# A minibinder against a polymerase nucleotidyl transferase domain-containing protein from Hyphomicrobiales

Target sequence: MLQRQPDFPPLFELGFHHLSMEAIEDKCVNQFPLSSTRKLIMEGFRRFVERLADCGVDGEIWVDGSFTTEKIDPKDIDVVVRCDGTRYNADERYREIVNWVIENQKAELKCDSYALLEYPEGHELHEEGGWWHAYWKVKWGFSREEDPKGIVVVKLEGEPK

Starting binder sequence: MIRLFVGSEPDVIGDIIKVRFYYVEKSEDGEFTGHPISVKVPESAVSDDEELQRVAIEKVLERIPEIDEIVKLNDNKQPIGEFTLPR

This is the structural model for those sequences.
């Protein structure tokens, strides 16, 4: 049986919002003291990000979904990890961690996770990466009512020092 | 070239099902631009999710006959190319 999905006001205006993990926690968790889910989601997301960083994944994570809205009790956090397609094809360890993202970490870490593979100009898959980049951007850049909204971006600095 | 991406959850509004898809346009310059698109399907016109998706796609194609390709998200993964063999 189909049912109307509620549409909650977004927390972020149109555009990409580059935030630290601490800023995400402030805006998406600390502002919701009555939430029964947001703290656990944030804990799972921190572990998700830490695992990617520990495995040397760098780039961007795009964050969206009801976690970035005024919904009191979202069930998860929606994430897309922008991944280096050339590394994916050439490096077995990188491929294993990206496959772990693709397996979707909703059940284990509350991260409804996807990967976006991007390839440099001249690569046979460069164009395909462009199609999927634009798809994720439009899918997450508009609300259910098709109003423009923001996408949160977390920078992965996964190279150990 | 225009590619339609199919696979969103529909919304029921009274007797009408609103189905939201996304299409992406590739310009002659190689830039990709995405757009949301929604169509409305009477609940009485369909009996299951598969028929709903087919009818919704038909309605989108009527509005944008220039669509060149349809990608169904449940059937498709982003292509990844050849793997380098382990050492």
């Amino acid at each position: 049986m189909l049912q109307r999905q509620p549409d909650f006001p977004p927390l972020f205006e149109l555009g990409f919002h580059h935030l630290s993990m601490e800023a995400i926690e402030d805006k998406c968790v600390n502002q919701f003291p009555l939430s029964s889910t947001r703290k656990l989601i944030m804990e799972g997301f921190r572990r998700f990000v830490e695992r990617l960083a520990d495995c040397g994944v760098d780039g961007e994570i795009w964050v969206d979904g009801s976690f970035t809205t005024e919904k009191i009790d979202p069930k998860d956090i929606d994430v897309v990890v922008r991944c280096d397609g050339t590394r994916y094809n050439a490096d077995e360890r990188y491929r294993e961690i990206v496959n772990w993202v693709i397996e979707n970490q909703k059940a284990e870490l509350k991260c409804d996770s996807y990967a976006l593979l991007e390839y440099p100009e001249g690569h046979e898959l460069h164009e395909e990466g462009g199609w999927w980049h634009a798809y994720w951007k439009v899918k997450w850049g508009f609300s259910r009512e098709e109003d423009p909204k923001g996408i949160v971006v977390v920078k992965l600095e996964g190279e150990p020092k | 070239m225009i590619r339609l991406f199919v696979g969103s959850e529909p919304d029921v509004i009274g007797d009408i099902i609103k189905v939201r898809f996304y299409y992406v346009e590739k310009s002659e310059d190689g830039e990709f631009t995405g757009h949301p698109i929604s169509v409305k399907v009477p609940e009485s016109a369909v009996s299951d999710d598969e028929e709903l998706q087919r009818v919704a796609i038909e309605k989108v194609l009527e509005r944008i006959p220039e669509i060149d390709e349809i990608v169904k998200l449940n059937d498709n993964k982003q292509p990844i190319g050849e793997f380098t063999l382990p050492r």

All structures and binding effects described here were obtained by computation, not by measurement.

## The binder's sheet and its periphery

Candidate 1 introduced E9→D and Y22→F into the starting binder, which served as the incumbent, or best design so far. Loop residue E9 had no stable target contact, while Y22, on strand 3, lay against target Y135, V138 and K139. For binding, the pair was predicted to be neutral, and it was not retained. D9 formed a salt bridge with target R144, and F22 kept the tyrosine's partners, suggesting that the ring mattered more than its hydroxyl.

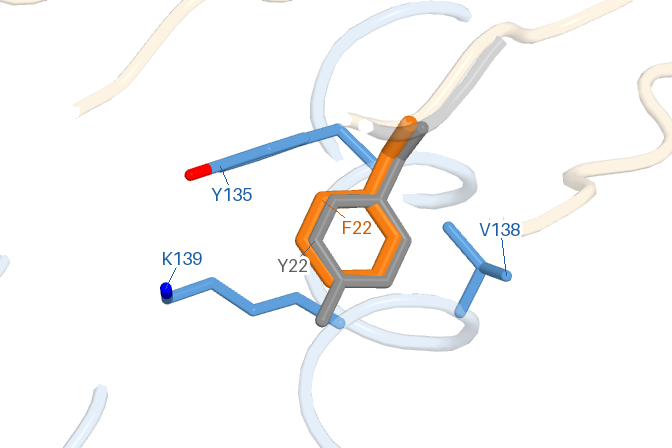
Y22→F beside target Y135, V138 and K139, with the old side chain in gray, the new one in orange and target residues in blue. Throughout, dashed lines are the polar contacts of just the one model drawn; the text goes by what most predictions agree on, which may be fewer bonds.

Candidate 2 combined P36→N on strand 4 with V71→F on strand 5. P36 had rested on target F142 and E146, and V71 on target W132. Adding these mutations was expected to weaken binding, so the incumbent stood. N36 only grazed target V138, F142 and E146, and F71 made no lasting contact. Either loss of nonpolar packing could have been responsible, and new contacts from binder D11 and Q78 apparently did not compensate.

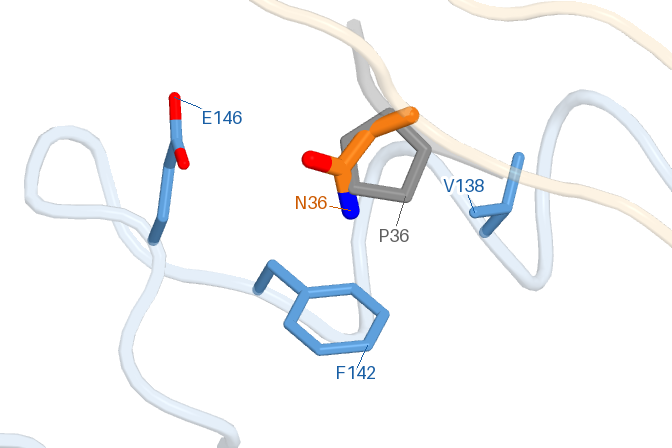
P36→N with target V138, F142 and E146.

Candidate 3 paired Y22→F with D11→Y on strand 2, where the aspartate had formed a salt bridge with target R144. It was predicted to bind about as well as the incumbent and was set aside. Y11 packed against R144, F22 again preserved the tyrosine's contacts, and binder P10 and V12 made backbone hydrogen bonds with target Q3. The salt bridge seemed replaceable in this setting.

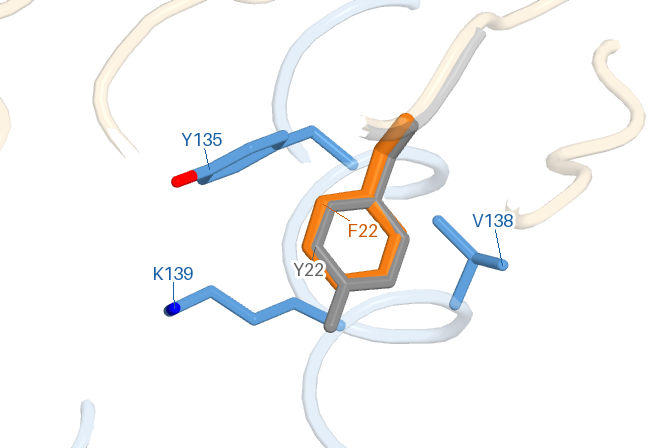
Y22→F with target Y135, V138 and K139.

Candidate 4 carried F83→M, at a strand 6 position with no persistent target contact. With this mutation, predicted binding held steady, and the incumbent was kept. M83 also stayed clear of the target, consistent with a tolerated exchange of hydrophobic residues outside the interface.

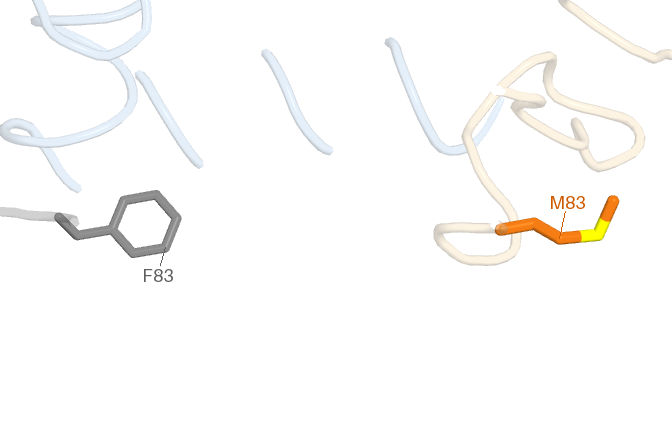
F83→M, with the old binder laid onto the new pose and no target residue near enough to draw.

Candidate 5 combined L52→K in helix 1 with I80→T on strand 6. L52 had no stable contact with the target, and I80 only brushed target L117. The pair was computed to be strongly detrimental to binding and was discarded. Neither new residue engaged the target, so the contacts did not explain the size of the effect. Replacing hydrophobic side chains with charged or polar ones may have disturbed the binder's own core.

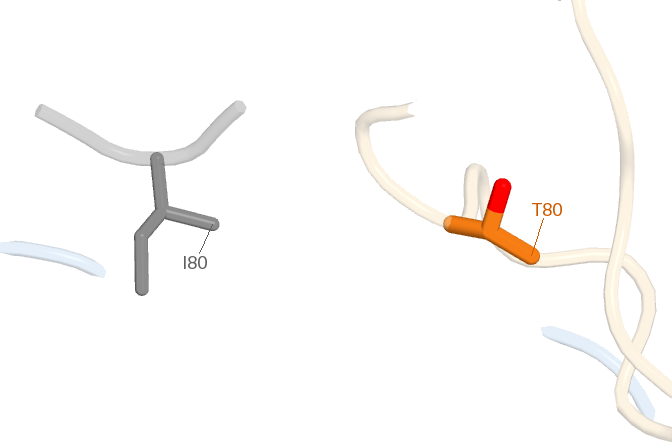
I80→T, with the old binder laid onto the new pose and no target residue within drawing range.

## The margins of the sheet

Candidate 6 introduced F32→E and P86→N. F32, on strand 4, had packed against target E127, G130 and W131, whereas loop residue P86 had no regular partner on the target. These mutations were expected to make binding weaker and were not adopted. E32 touched target G130 and A134, N86 remained unengaged, and binder V24 lost its contact with target Y135. Removing a ring from W131 and placing an acid near E127 was a plausible cause, although the mutations were not separated.

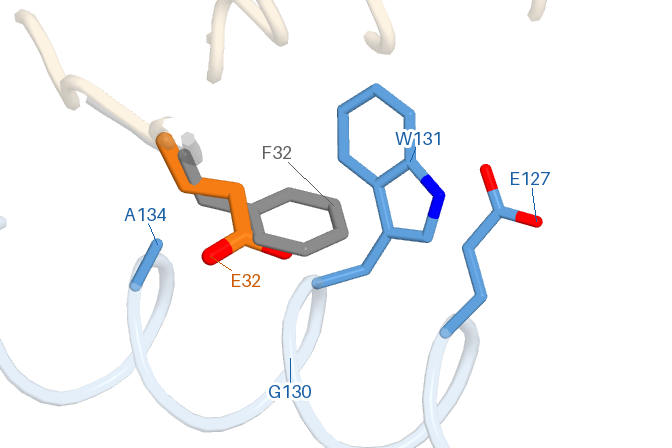
F32→E with target E127, G130, W131 and A134.

Candidate 7 carried R20→F on strand 3. The arginine had packed against target R144 and hydrogen-bonded to its backbone, at the price of bringing like charges together. Versus the incumbent, the mutant was modelled to bind about equally well, and it was not kept. F20 still lay against R144, while binder S8 and the backbone of E9 gained hydrogen bonds to target K139 and R144, respectively. These, with relief of the repulsion, may have offset the lost bond.

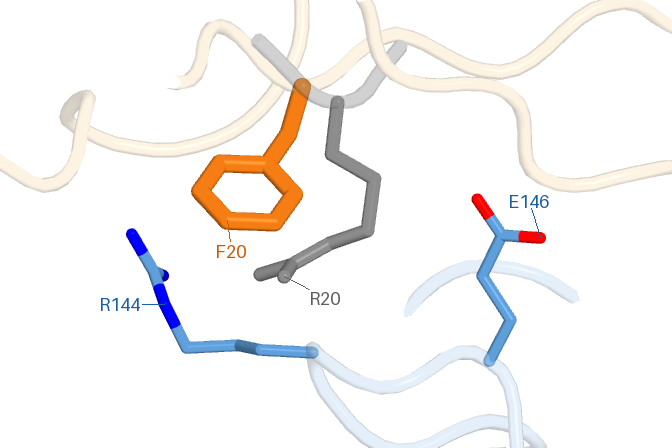
R20→F with target R144 and E146.

Candidate 8 made the mutation V12→L on strand 2, where valine had no consistent target contact. Predicted binding was essentially unchanged, as was the incumbent. The longer leucine reached target L2, and binder E9 formed a salt bridge with target R144. Contacts at this margin, possibly flexible so near the target's N terminus, seemed to add little.

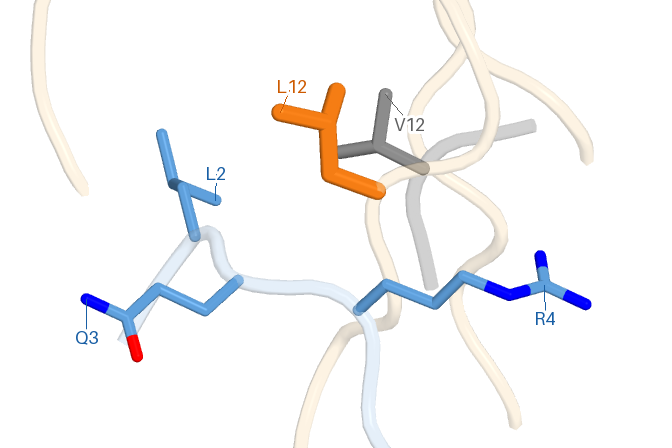
V12→L with target L2, Q3 and R4.

## Loops and neighbouring elements

Candidate 9 introduced K77→N in the loop following strand 5, where the lysine had made no stable target contact. The mutation was predicted to be beneficial for binding, and this candidate became the incumbent. N77 packed against target Y114 and W136 and hydrogen-bonded to target Y135. Elsewhere, binder E9 gained a salt bridge with target K139, and binder V71 left target W132. A compact polar side chain probably fitted among these aromatic residues better than a long, positively charged one.

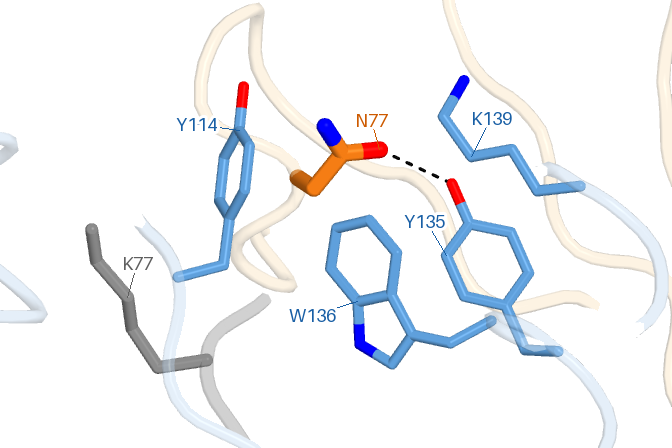
K77→N with target Y114, Y135, W136 and K139, the old binder laid onto the new pose.

Candidate 10 added D49→G in helix 1, at a position without a lasting target contact. This was expected to make no real difference to binding and was not carried forward. G49 was likewise unengaged. The salt bridge between binder E9 and target K139 disappeared, suggesting that it had contributed little to the preceding gain.

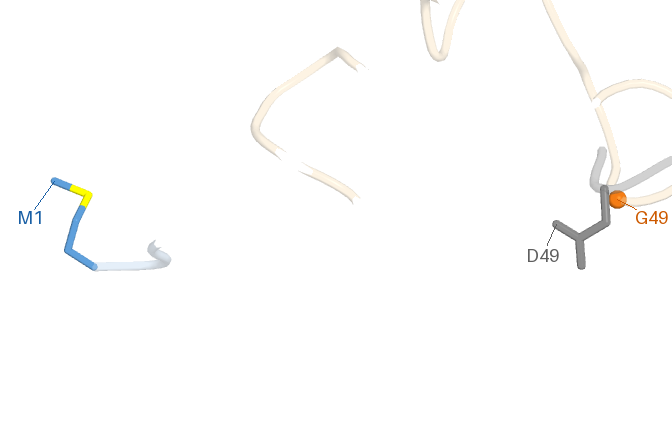
D49→G with target M1.

Candidate 11 combined F32→I with L73→M on strand 5. F32 had covered target E127, G130 and W131, and L73 had rested against target W132 and Y135. Relative to the incumbent, the candidate was predicted to bind worse and was dropped. M73 kept the leucine's partners, but I32 reached only G130 and W131, and binder F5 lost its packing on W131. Poorer coverage of this tryptophan was a likely cause, though a cost from the more flexible methionine could not be excluded.

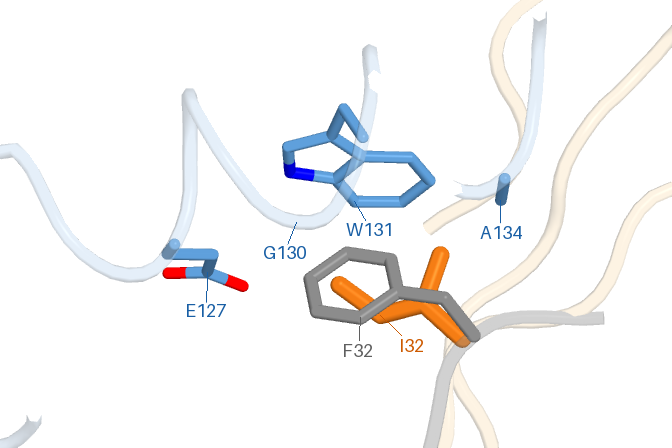
F32→I with target E127, G130, W131 and A134.

Candidate 12 paired R20→Q with the loop mutation Q78→V. R20 had contacted the side chain and backbone of target R144, while Q78 had only skimmed target I102. With both mutations, computed binding stayed about level, and the incumbent remained. Q20 hydrogen-bonded to target E146 instead, and V78 had no persistent contact. Together with candidate 7, this suggested that position 20 accepted quite different chemistries.

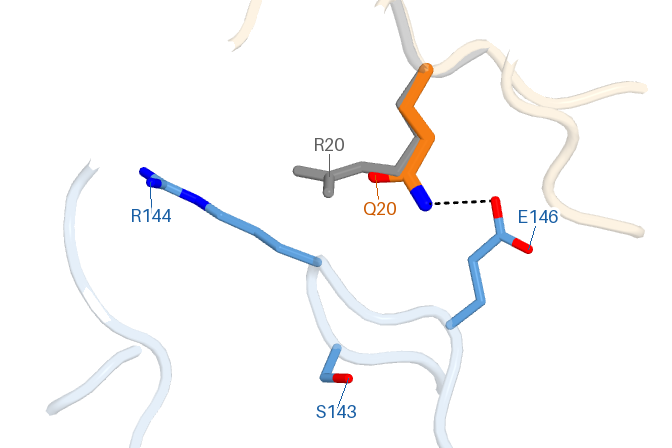
R20→Q with target S143, R144 and E146.

Candidate 13 introduced two loop mutations, E9→D and N76→R. In the incumbent, E9 formed a salt bridge with target K139, and N76 made only slight contact with target Y114. The pair was predicted to benefit binding and was adopted alongside N77. D9 had no stable contact, whereas R76 formed a salt bridge with target D112, hydrogen-bonded to the backbone of target S113, and both packed against and hydrogen-bonded to target N104 and Y114. Binder N77 also gained packing on target Y135. Arginine's reach and hydrogen-bond donors offered the likelier explanation, but neither mutation was tested alone.

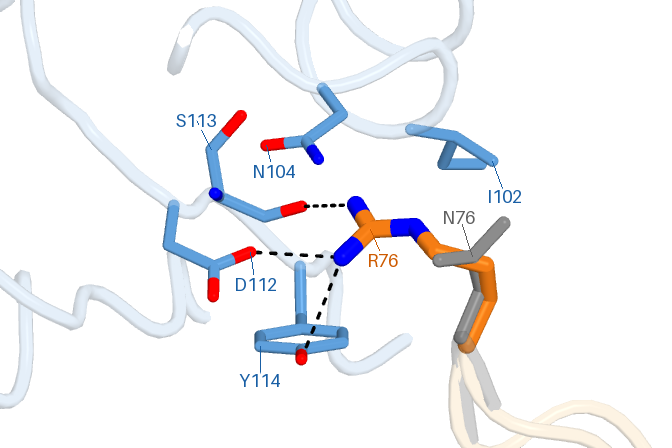
N76→R with target I102, N104, D112, S113 and Y114.

## Around the target's aromatic helix

Candidate 14 combined V24→M on strand 3 with L73→F. V24 had sat against target W131 and A134, and L73 against target W132 and Y135. Adding the pair was expected to make binding much weaker, and it was rejected. M24 extended to Y135, but F73 lost W132. Binder F5 and Y22 also lost their packing on W131 and Y135, respectively. One or both larger side chains may have crowded a closely fitted surface and displaced neighbouring rings.

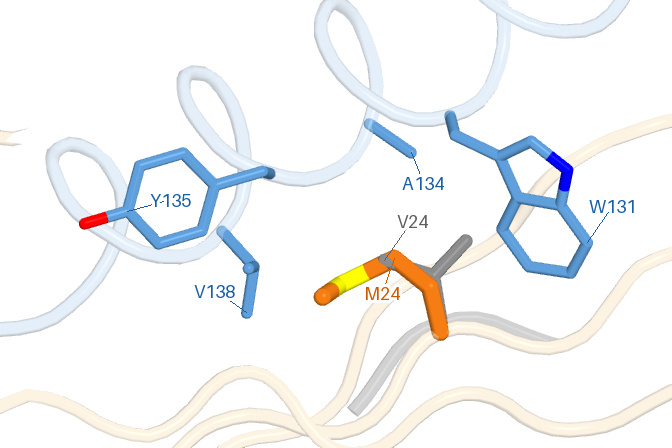
V24→M with target W131, A134, Y135 and V138.

Candidate 15 carried N77→E, replacing the asparagine that packed against target Y114, Y135 and W136 and hydrogen-bonded to Y135. It was modelled to bind about as well as the incumbent, which was retained. E77 preserved these interactions and added packing and a salt bridge with target K139. The cost of partly burying a charge may have cancelled the benefit of pairing it.

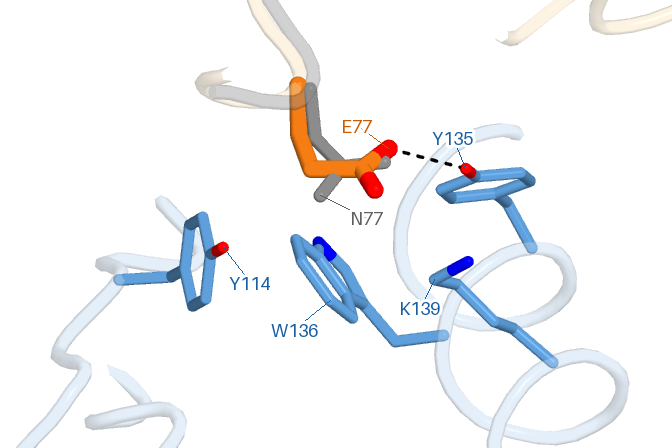
N77→E with target Y114, Y135, W136 and K139.

Candidate 16 placed N77→Y at the same site among target Y114, Y135 and W136. With this mutation, predicted binding weakened, so asparagine stayed. Y77 lost those partners and only grazed target W132. Binder R76 lost its hydrogen bond to the backbone of target S113, although V71, R76 and Q78 gained other contacts. The ring was probably too bulky for a site that accepted asparagine and glutamate, and may have shifted the loop.

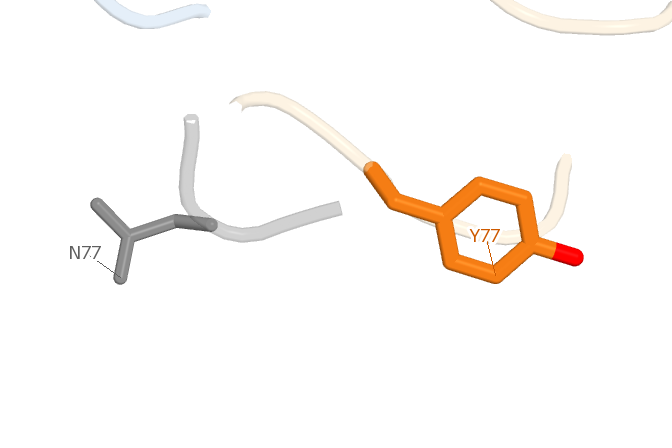
N77→Y, with the old binder laid onto the new pose and no target residue close enough to draw.

Candidate 17 introduced F32→W and G34→V, both on strand 4. F32 had lain against target E127, G130 and W131, and G34 had lightly touched target A134 and V138. The combination was computed to be neutral for binding and was not retained. W32 contacted G130 and W131, and V34 packed against A134 and V138, while binder Y22 lost target Y135. Keeping a ring at position 32 may have sufficed, or the valine may have masked a loss. Contact with E127 did not appear essential.

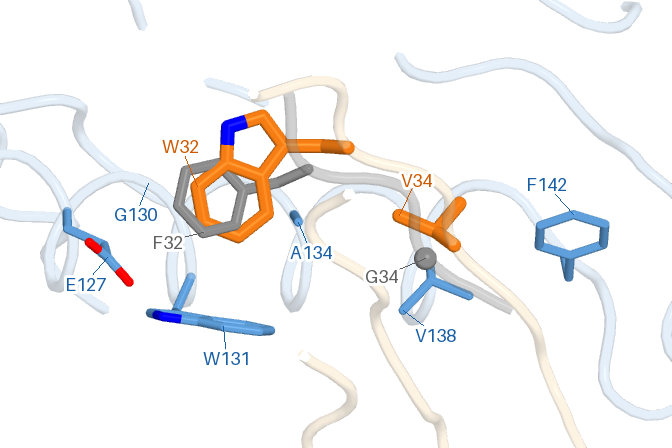
F32→W and G34→V with target E127, G130, W131, A134, V138 and F142.

Candidate 18 paired F32→I, again at the site on target E127, G130 and W131, with P79→Y, where the loop proline had packed against target W132. These mutations were expected to weaken binding and were not kept. I32 retained only G130 and W131, and Y79 made just marginal contact with W132. The loss of the aromatic ring, or of proline's packing and backbone restraint, could each have contributed.

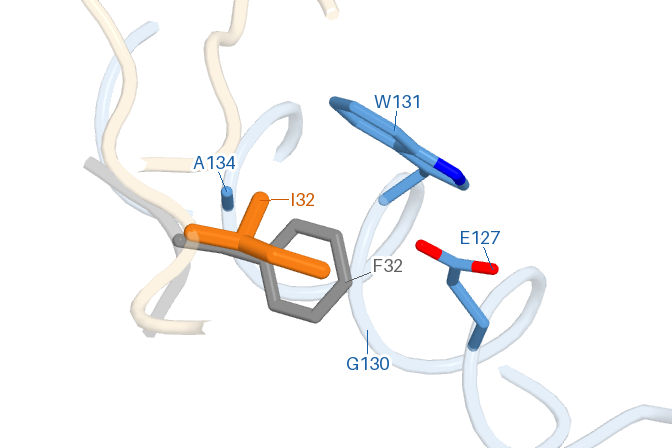
F32→I with target E127, G130, W131 and A134.

## The resulting design and the target's preferences

Candidate 13 was the best design overall. It carried E9→D, N76→R and K77→N, had a confidently modelled interface, and was predicted to bind better than the starting binder.

Final binder sequence: MIRLFVGSDPDVIGDIIKVRFYYVEKSEDGEFTGHPISVKVPESAVSDDEELQRVAIEKVLERIPEIDEIVKLNDRNQPIGEFTLPR

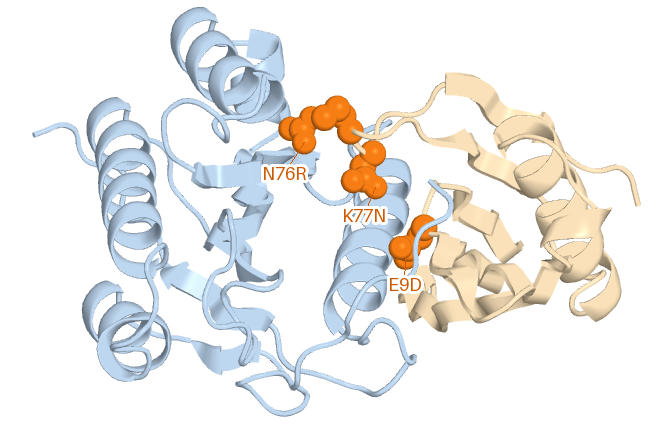
The whole final complex, with the target in pale blue, the binder in pale orange and side chains that differ from the start as orange spheres.

The predictions favored a close-fitting, largely nonpolar sheet against the target helix bearing W131, W132 and Y135. Binder M1, F5, Y22, V24, F32 and L73 formed this surface, flanked by salt bridges from binder R3 and K26 to target E128 and E127. Of these positions, 1, 3, 5 and 26 were never varied. An aromatic ring appeared suitable at binder positions 22 and 32, and moderately sized aliphatic residues at 24 and 73. Every candidate with a nonaromatic residue at 32 fared worse, though each carried a second mutation.

Both predicted gains involved the loop following strand 5. The models favored arginine at binder position 76, reaching target N104, D112, S113 and Y114, and asparagine or glutamate at 77, hydrogen-bonding to target Y135. Changes at binder positions 11, 12 and 20 made little difference, and extra salt bridges did not reliably help.

The predictions argued against lysine or tyrosine at binder position 77. On the evidence of paired mutations, they also disfavored enlarging 24 and 73 together, making 52 and 80 polar, and replacing the prolines at 36 and 79 that rested against target F142 and W132.